A methionine in a loop beside a small β-sheet is the most distinctive residue of this site on the CHC2 zinc finger domain-containing protein from Leptospira. The binder is a nanobody, numbered sequentially along its chain rather than by an antibody scheme. All structures and binding effects described here are model predictions, and experiments might show something different.

Target: MSNPPRPTLEELKRTVDLASLVRSYGVELKNHGKNLVGRCPFHEDKTPSFVVTPTKNLWHCMGACQTGGSAIDFVMKKEGVRIREAI

Starting nanobody: QVQLVESGGGLVQPRGSLRLSCAASGFTSSILVMSWYRQAPGKEREMVSTILSDGDITNYSDSVKGRFTISRDNAKNTVYLHMNSLKPEDTAVYYCNANLVYSRPWGQGTQVTVSS

In silico complex, binder last:
């Protein structure tokens, strides 16, 4: 099995900080004022377009994806990609 | 419910300038991102520029970088697109869009025509 580990539902219930969750998936995030910015993990991007807004605990891709959500949405999108690859 | 109304479009000569406005009303505190898109006849709608509602993060398509500037006035719930060095290929209907995570309302559009 080549799939990396994923958080359980119980781990998600304990996770209160989206930035930490995103970093745990290997996404580098750097400070940019009130926000954190990095390369989107869902599409290839030459410039950083993935934004985490800690005060709202939400993320948004301002590049090709043009999508966003909560920690649950992030995990569902990351895990959906892995499940599709395994099938 | 969020409503978006664009204004400021028109006919302009090449290398001219225009400022578009997008006024948001309704439950605007839930807006995360405001964007400008455009659609020329026979083409797909494409992103032009986007701005984060809470912060100074912007993005631009490669075709408009250095010529267009997006800005916002949160007190007026209004986003602006400052278009400079306009080209005939910028001719399109320009649409304002808001992203509320699970809802993406659009404005009615405003026509920008750059004479060739």
């Amino acid at each position: 099995m080549s799939n990396p580990p994923r958080p359980t539902l119980e781990e998600l219930k304990r996770t209160v900080d989206l930035a930490s969750l995103v970093r745990s998936y290997g996404v580098e995030l750097k400070n940019h004022g009130k926000n954190l910015v990095g390369r989107c993990p869902f599409h290839e991007d030459k410039t950083p377009s993935f934004v985490v807004t800690p005060t709202k605990n939400l993320w948004h891709c301002m590049g090709a994806c043009q999508t966003g959500g909560s920690a649950i949405d992030f995990v569902m999108k990351k895990e959906g990609v892995r499940i599709r690859e395994a099938i | 419910q969020v409503q978006l109304v664009e204004s400021g479009g028109g006919l302009v000569q090449p290398r001219g300038s225009l400022r578009l406005s997008c006024a948001a009303s309704g439950f605007t505190s839930s807006i995360l991102v405001m964007s400008w898109y455009r659609q020329a006849p026979g083409k797909e709608r494409e992103m032009v520029s986007t701005i984060l509602s809470d912060g100074d993060i912007t993005n631009y398509s490669d075709s408009v970088k250095g010529r267009f500037t997006i800005s916002r006035d949160n007190a007026k719930n209004t986003v602006y697109l400052h278009m400079n060095s306009l080209k005939p290929e910028d001719t399109a209907v320009y649409y304002c869009n808001a992203n509320l995570v699970y809802s993406r309302p659009w404005g009615q559009g405003t026509q920008v025509t750059v004479s060739s």

The methionine is M62, and at the start it touches binder T50, L52, I57 and N59, all in CDR2. In CDR1, L32 rests on target L58 and V33 on target H60. CDR3 hydrogen-bonds to target H60, Q66 and D73, and framework Y37 also bonds to Q66. Substitutions always refer to the binder, and each step is compared with the incumbent, the best design up to that point.

The first step, S53T/N59F, is predicted to bind better and becomes the incumbent. Binder N59 gives up a hydrogen bond to the backbone of target M62, and the phenylalanine lies against S49, M62 and G63, plausibly a good match for methionine's greasy side chain. The new threonine only grazes target K56, while binder T50 gains a bond to Q66. The two substitutions are not tested separately.

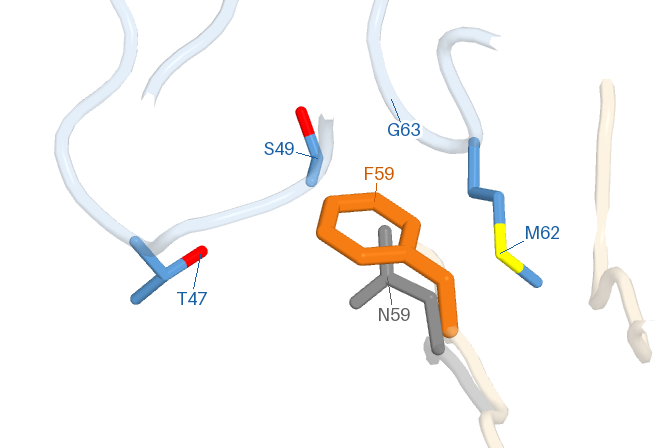
N59F beside target S49, M62 and G63, with the old side chain gray, the new one orange and target residues blue. Dashes in these pictures mark polar contacts in a single prediction; a bond that most other predictions lack is treated as absent in the text.

S29D/V101W is computed to be unfavorable. The tryptophan keeps the valine's contact with target L58, reaches G69 and S70 and hydrogen-bonds to D73, while position 29 still just brushes K56. Elsewhere, binder D54 loses its hold on target T53 and T55, and R104 its bond to T67. The bulky ring may gain local contacts by shifting the rest of the interface.

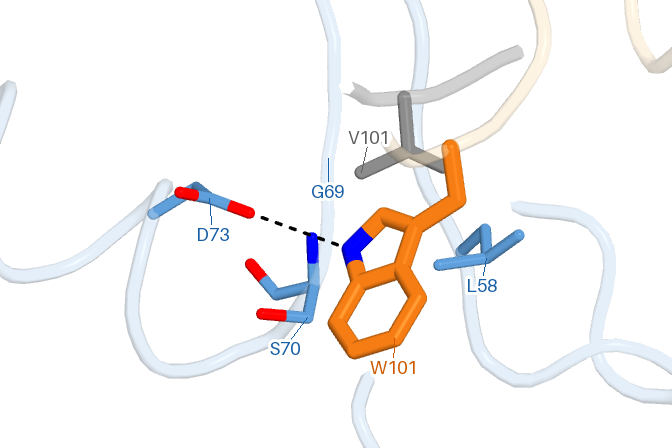
V101W with target L58, G69, S70 and D73.

With L32H, the design is expected to be a stronger binder, and the substitution is kept. The leucine touches target L58, whereas the histidine covers both L58 and T53, and binder D54 now lies against K56. A flat, partly polar ring probably suits this mixed surface. The gain comes even though binder L52 and I57 leave M62 and N99 loses its bond to H60.

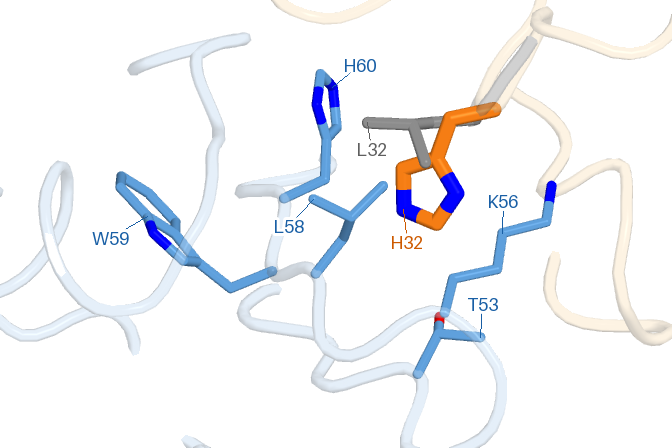
L32H among target T53, K56, L58, W59 and H60.

D54Y/F59E is predicted to bind worse. Binder D54 makes a salt bridge to target K34 and a hydrogen bond to T55. Tyrosine lies along the same loops and retains the backbone bond to N35, but makes neither side-chain interaction. At position 59, glutamate reaches M62 but not S49. Removing a negative charge from between two lysines is a likely cost, though either substitution could be responsible.

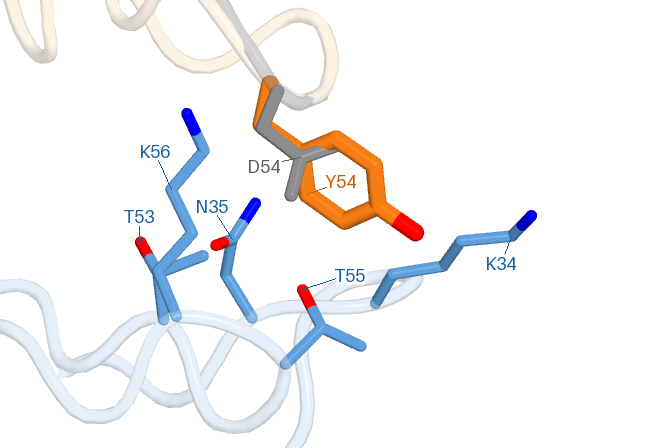
D54Y with target K34, N35, T53, T55 and K56.

T50I/R104Y is expected to be a much weaker binder, and no reliable complex is modelled. In the incumbent, T50 touches target M62 and hydrogen-bonds to Q66, while R104 bonds to the Q66 backbone. Isoleucine has no polar group to offer and tyrosine has a different reach, so disturbing two partners of Q66 at once may be too much.

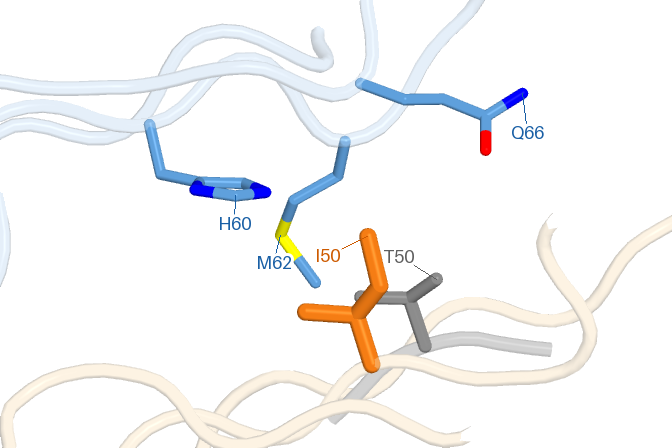
T50I near target H60, M62 and Q66.

For L52H/D54L, the computed effect is unfavorable. Where binder L52 touches target N35, the histidine contacts V51, T53 and M62 and hydrogen-bonds to T53, from which binder H32 withdraws. Leucine at 54 keeps only the backbone bond to N35, losing K34, T55 and K56. This again suggests that the aspartate matters, although the histidines may also compete for T53.

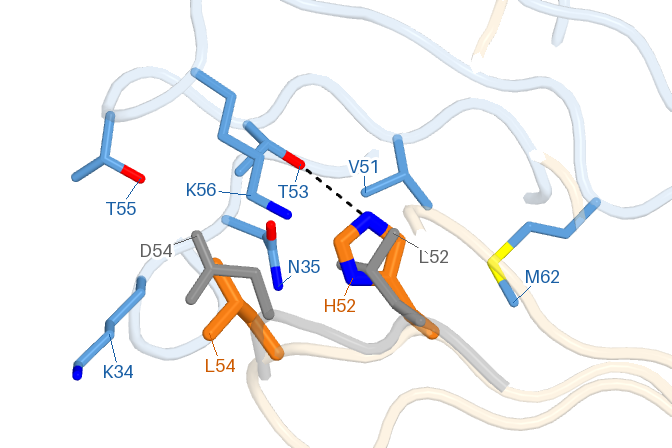
L52H and D54L with target K34, N35, V51, T53, T55, K56 and M62.

V33A on its own is predicted to bind far worse, with no dependable placement on the target. Binder V33 sits against the ring of target H60, and alanine is two methyl groups smaller. Those carbons probably fill a central space on which the surrounding contacts depend.

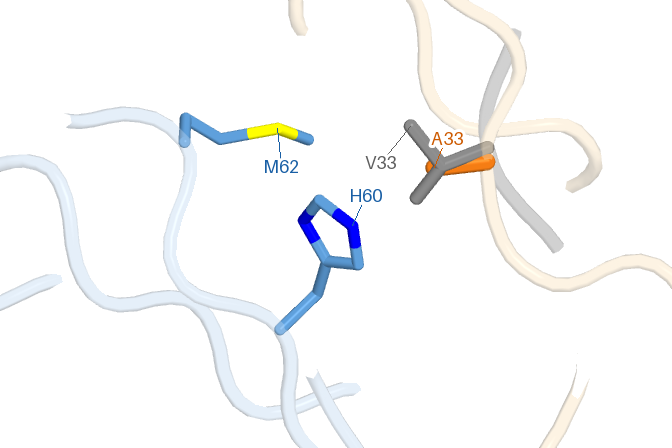
V33A next to target H60 and M62.

I57L leaves predicted binding about the same, so the incumbent stays. Isoleucine touches target H32, N35 and V51, and leucine keeps H32 and V51, while binder Y102 picks up a bond to D73. This patch of sheet appears to accept either aliphatic shape.

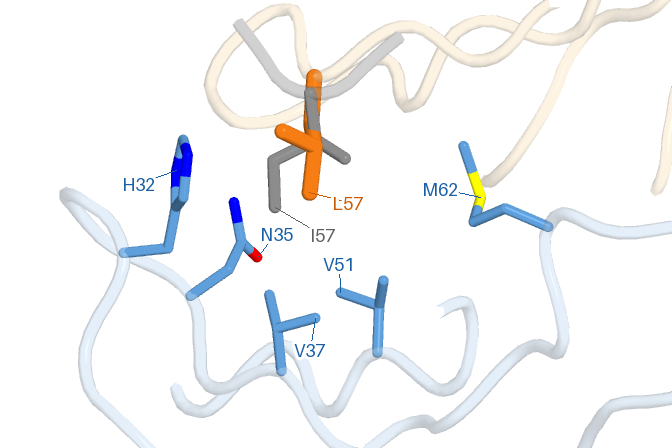
I57L facing target H32, N35, V37, V51 and M62.

S35Y/F59D is computed to be roughly neutral and is not carried forward. Binder S35 hardly reaches target Q66, whereas tyrosine lies against it and hydrogen-bonds to H60. Aspartate at 59 gives up S49 and most of the contact with M62, and binder T50 loses its bond to Q66. Contacts in CDR1 also rearrange, with H32 bonding to target T53. Gains and losses may simply cancel.

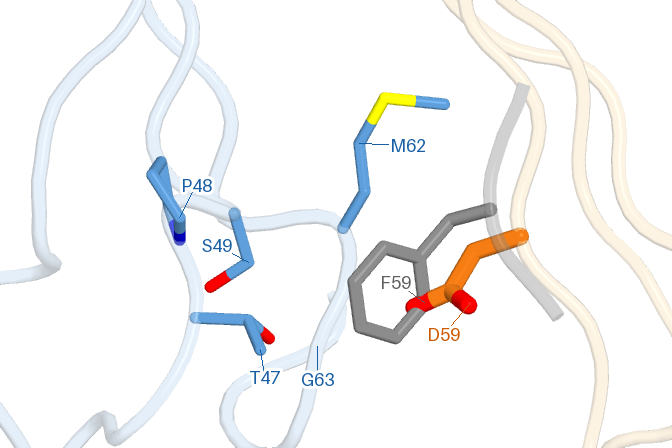
F59D with target T47, P48, S49, M62 and G63.

T50Q/L52V is predicted to bind better and takes over as the incumbent. Glutamine does what threonine did, touching target M62 and bonding to Q66, while valine trades leucine's contact with N35 for light touches on N35, V51, T53 and M62. The clearer change is at binder H32, which now hydrogen-bonds to target T53 and adds K56 and W59, although binder I31 loses a backbone bond to K56 and I57 leaves V51. The smaller residue at 52 may let the histidine settle in.

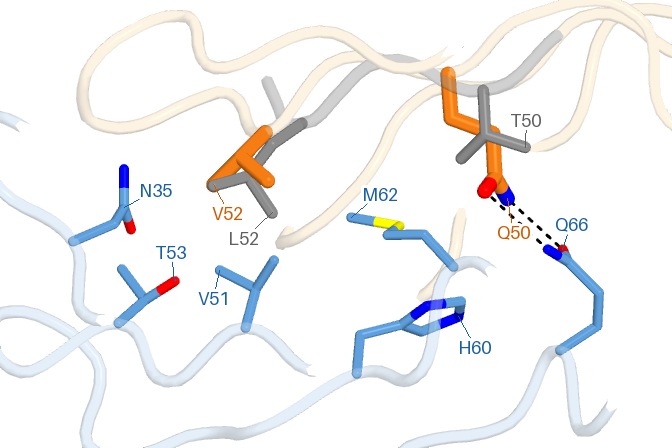
T50Q and L52V with target N35, V51, T53, H60, M62 and Q66.

I31F/R104L is computed to be strongly unfavorable. Binder I31 only skims target K56, and the phenylalanine bonds to it through the backbone rather than using its ring. Leucine loses the faint contact R104 has with Q66, and binder V101 comes off L58. CDR3 may be loosening, but these small changes do not account for so large a drop.

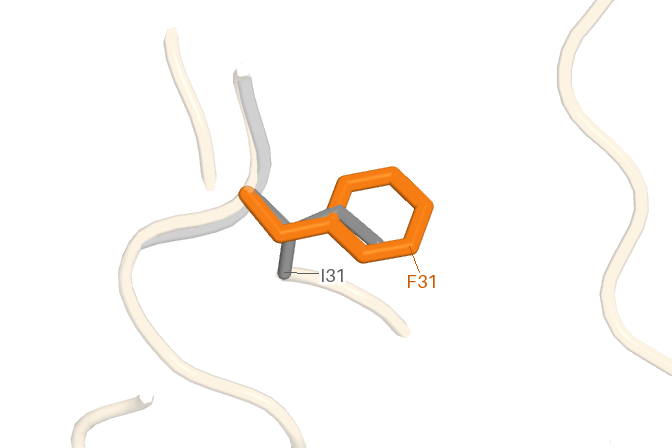
I31F, with no target residue close enough to be drawn.

The F59I/R104Y variant is expected to be a weaker binder. Binder F59 spans target S49, V51 and M62, but isoleucine reaches only M62, and tyrosine at 104 just grazes T67 and G68. Binder V33 and Q50 also lose M62, and N99 no longer rests on H60. New contacts from binder V52 and I57 apparently do not make up for this looser center.

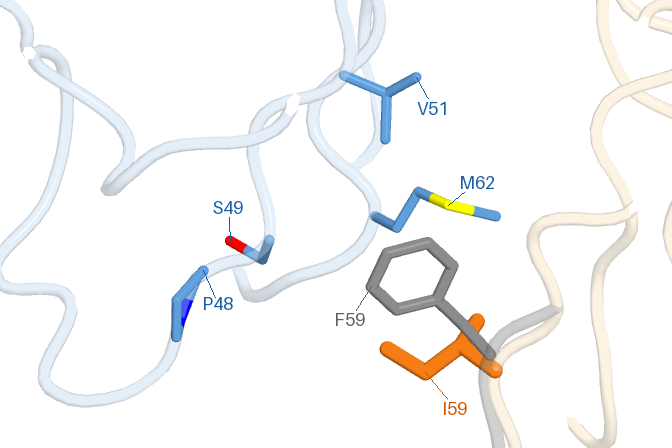
F59I with target P48, S49, V51 and M62.

S29M/Y102R is predicted to bind much worse, and the model cannot place it with confidence. Binder S29 is at the fringe of target K56, and Y102 has no persistent partner in the incumbent, so the contacts do not explain the result. An effect on the shapes of the binder's loops is possible.

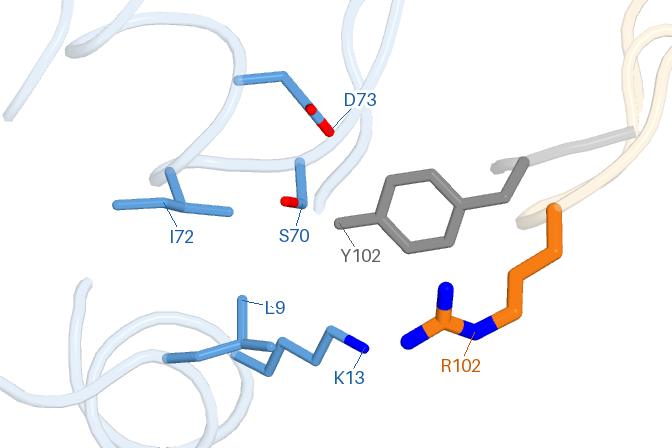
Y102R laid onto the incumbent's pose, with target L9, K13, S70, I72 and D73.

H32F/Q50T is computed to be highly unfavorable. Phenylalanine keeps the histidine's contacts with target K56, L58 and W59 and adds H60, but it cannot hydrogen-bond to T53 and leaves that residue altogether. The threonine touches M62 without bonding to Q66, and binder V33 loses M62. Since earlier incumbents tolerate T50, the missing histidine is the likelier cause, though it is not isolated here.

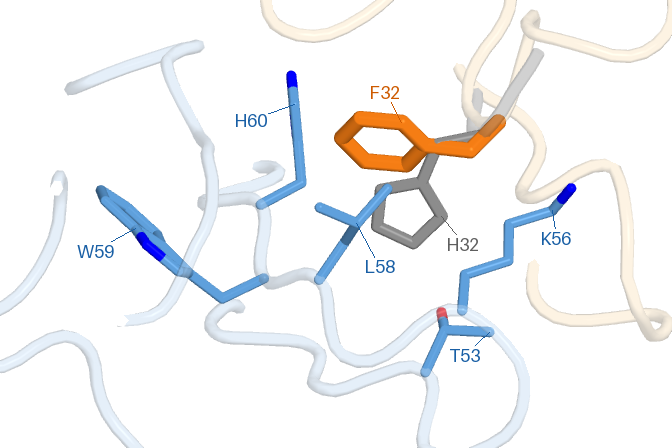
H32F among target T53, K56, L58, W59 and H60.

A weaker binder is expected from S30Y/I31L. Tyrosine turns a glancing contact with target K56 into packing against K56 and L58, while leucine at 31 loses even the light touch of isoleucine. Binder H32 comes off K56, and D54 leaves T53 and moves its salt bridge from K56 to K34. The tyrosine may be drawing the lysine away from its existing partners.

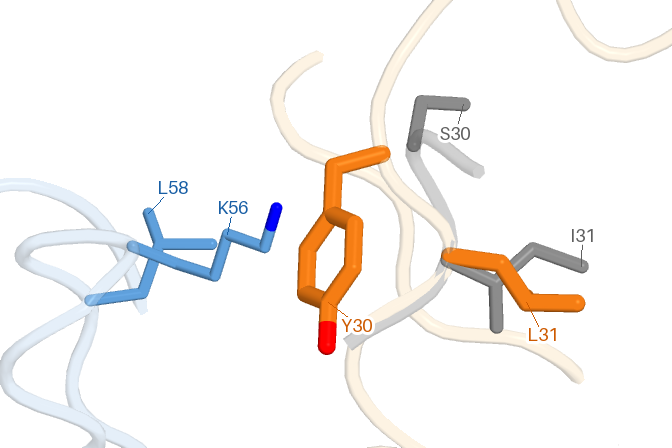
S30Y and I31L beside target K56 and L58.

I31L/D54R is predicted to bind far worse and yields no trustworthy bound structure. Binder I31 has little contact to lose, but D54 bonds to target T55 and pairs with K56. Arginine would put a positive charge near both K34 and K56, so repulsion is a reasonable inference, with I31L possibly adding to the cost.

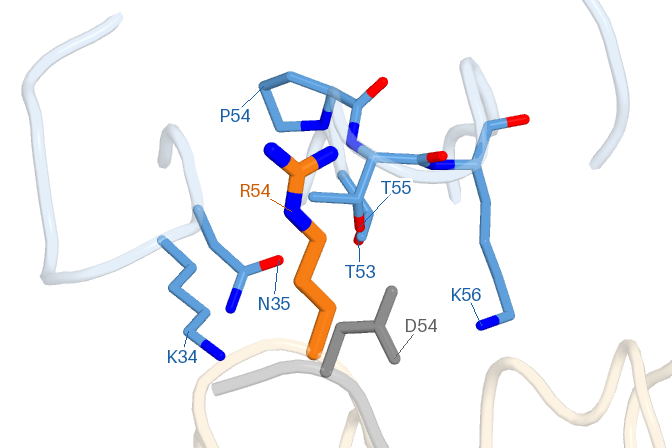
D54R laid onto the incumbent's pose, with target K34, N35, T53, P54, T55 and K56.

I57L/V101P is computed to be favorable, and both substitutions enter the incumbent. Isoleucine by now touches only target H32, while leucine reaches H32, N35 and V51. Proline keeps the valine's contact with L58 and may stiffen CDR3, and framework M47 gains contact with Q66. I57L alone is neutral in the earlier design, which hints at the proline, but positions 50 and 52 have since changed, so the credit is uncertain.

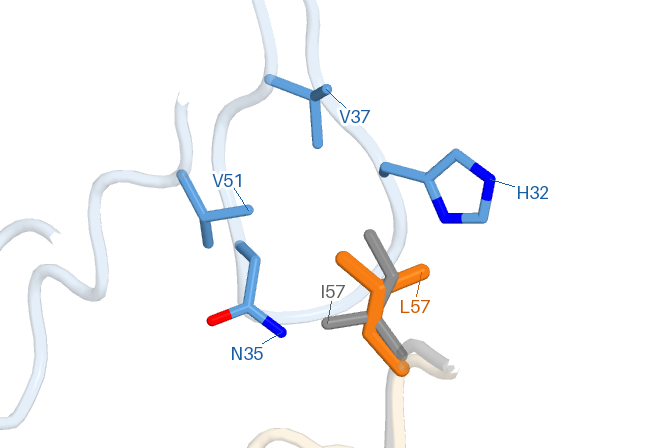
I57L against target H32, N35, V37 and V51.

With L57F/F59Y, the design is predicted to bind worse. Phenylalanine at 57 keeps target H32 and V51 and adds V37 and M62, but drops N35. Tyrosine at 59 holds M62 and shifts from V51 to S49, and binder N99 loses its bond to H60. Two neighboring rings may crowd this part of the sheet.

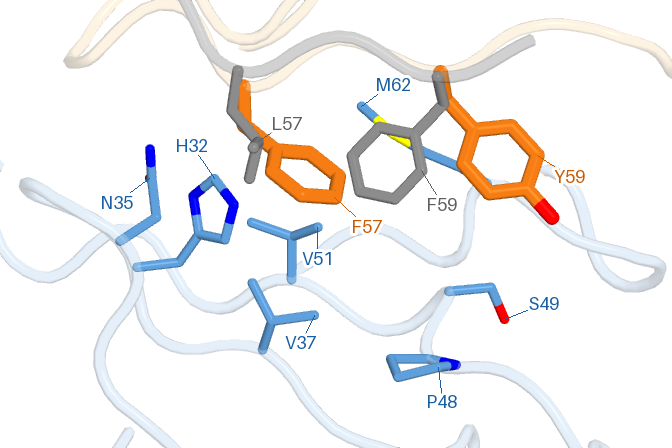
L57F and F59Y with target H32, N35, V37, P48, S49, V51 and M62.

The reversion V52L is expected to give a weaker binder. Leucine presses on target V51 and M62, where valine touches them only lightly, yet binder L57 loses N35. As a single substitution, it shows that the predictions prefer valine in this setting, probably because it leaves its neighbors room.

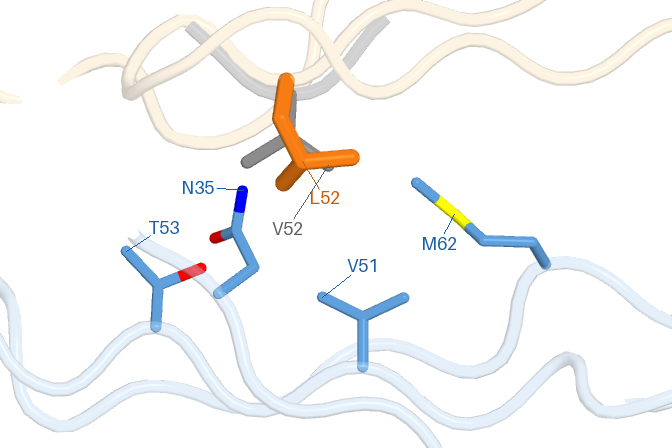
V52L with target N35, V51, T53 and M62.

The overall best design carries L32H/T50Q/L52V/S53T/I57L/N59F/V101P. It is predicted to bind far better than the starting nanobody, and its interface is modelled with confidence.

Final nanobody: QVQLVESGGGLVQPRGSLRLSCAASGFTSSIHVMSWYRQAPGKEREMVSQIVTDGDLTFYSDSVKGRFTISRDNAKNTVYLHMNSLKPEDTAVYYCNANLPYSRPWGQGTQVTVSS

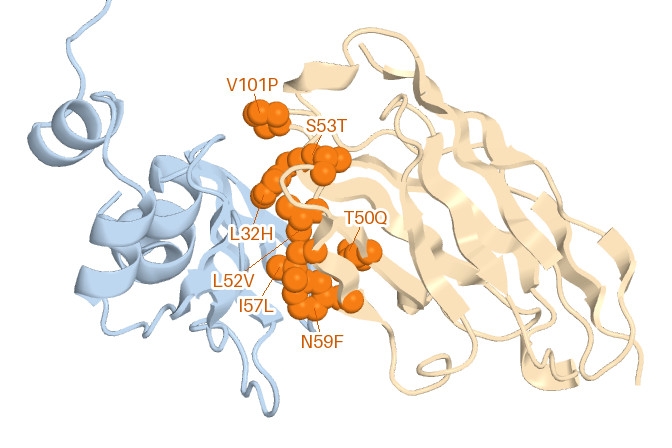
The final complex, with the target pale blue, the binder pale orange and side chains that differ from the start as orange spheres.

For this target, the predictions favor nonpolar cover over M62 and the sheet, held between polar anchors. Binder V33 fills the space against target H60 and M62, F59 covers V51 and M62, and an aliphatic residue at 57 lies on target H32, N35 and V51, with a small valine at 52 and a compact proline at 101 against L58. On one side, binder position 32 favors a ring that can hydrogen-bond to target T53, and position 54 an aspartate for T55 and the nearby lysines. On the other, binder Y37, Q50 and R104 hydrogen-bond to target Q66, and N99 to H60.

The predictions disfavor shrinking position 33 or enlarging position 52. With less certainty, because the substitutions come in pairs, they also argue against removing or reversing the charge at 54, replacing H32 with a nonpolar ring, replacing R104, and adding bulky rings at 30, 31, 57 or 101. Extra local contacts tend not to improve predicted binding when they come at the expense of the anchors.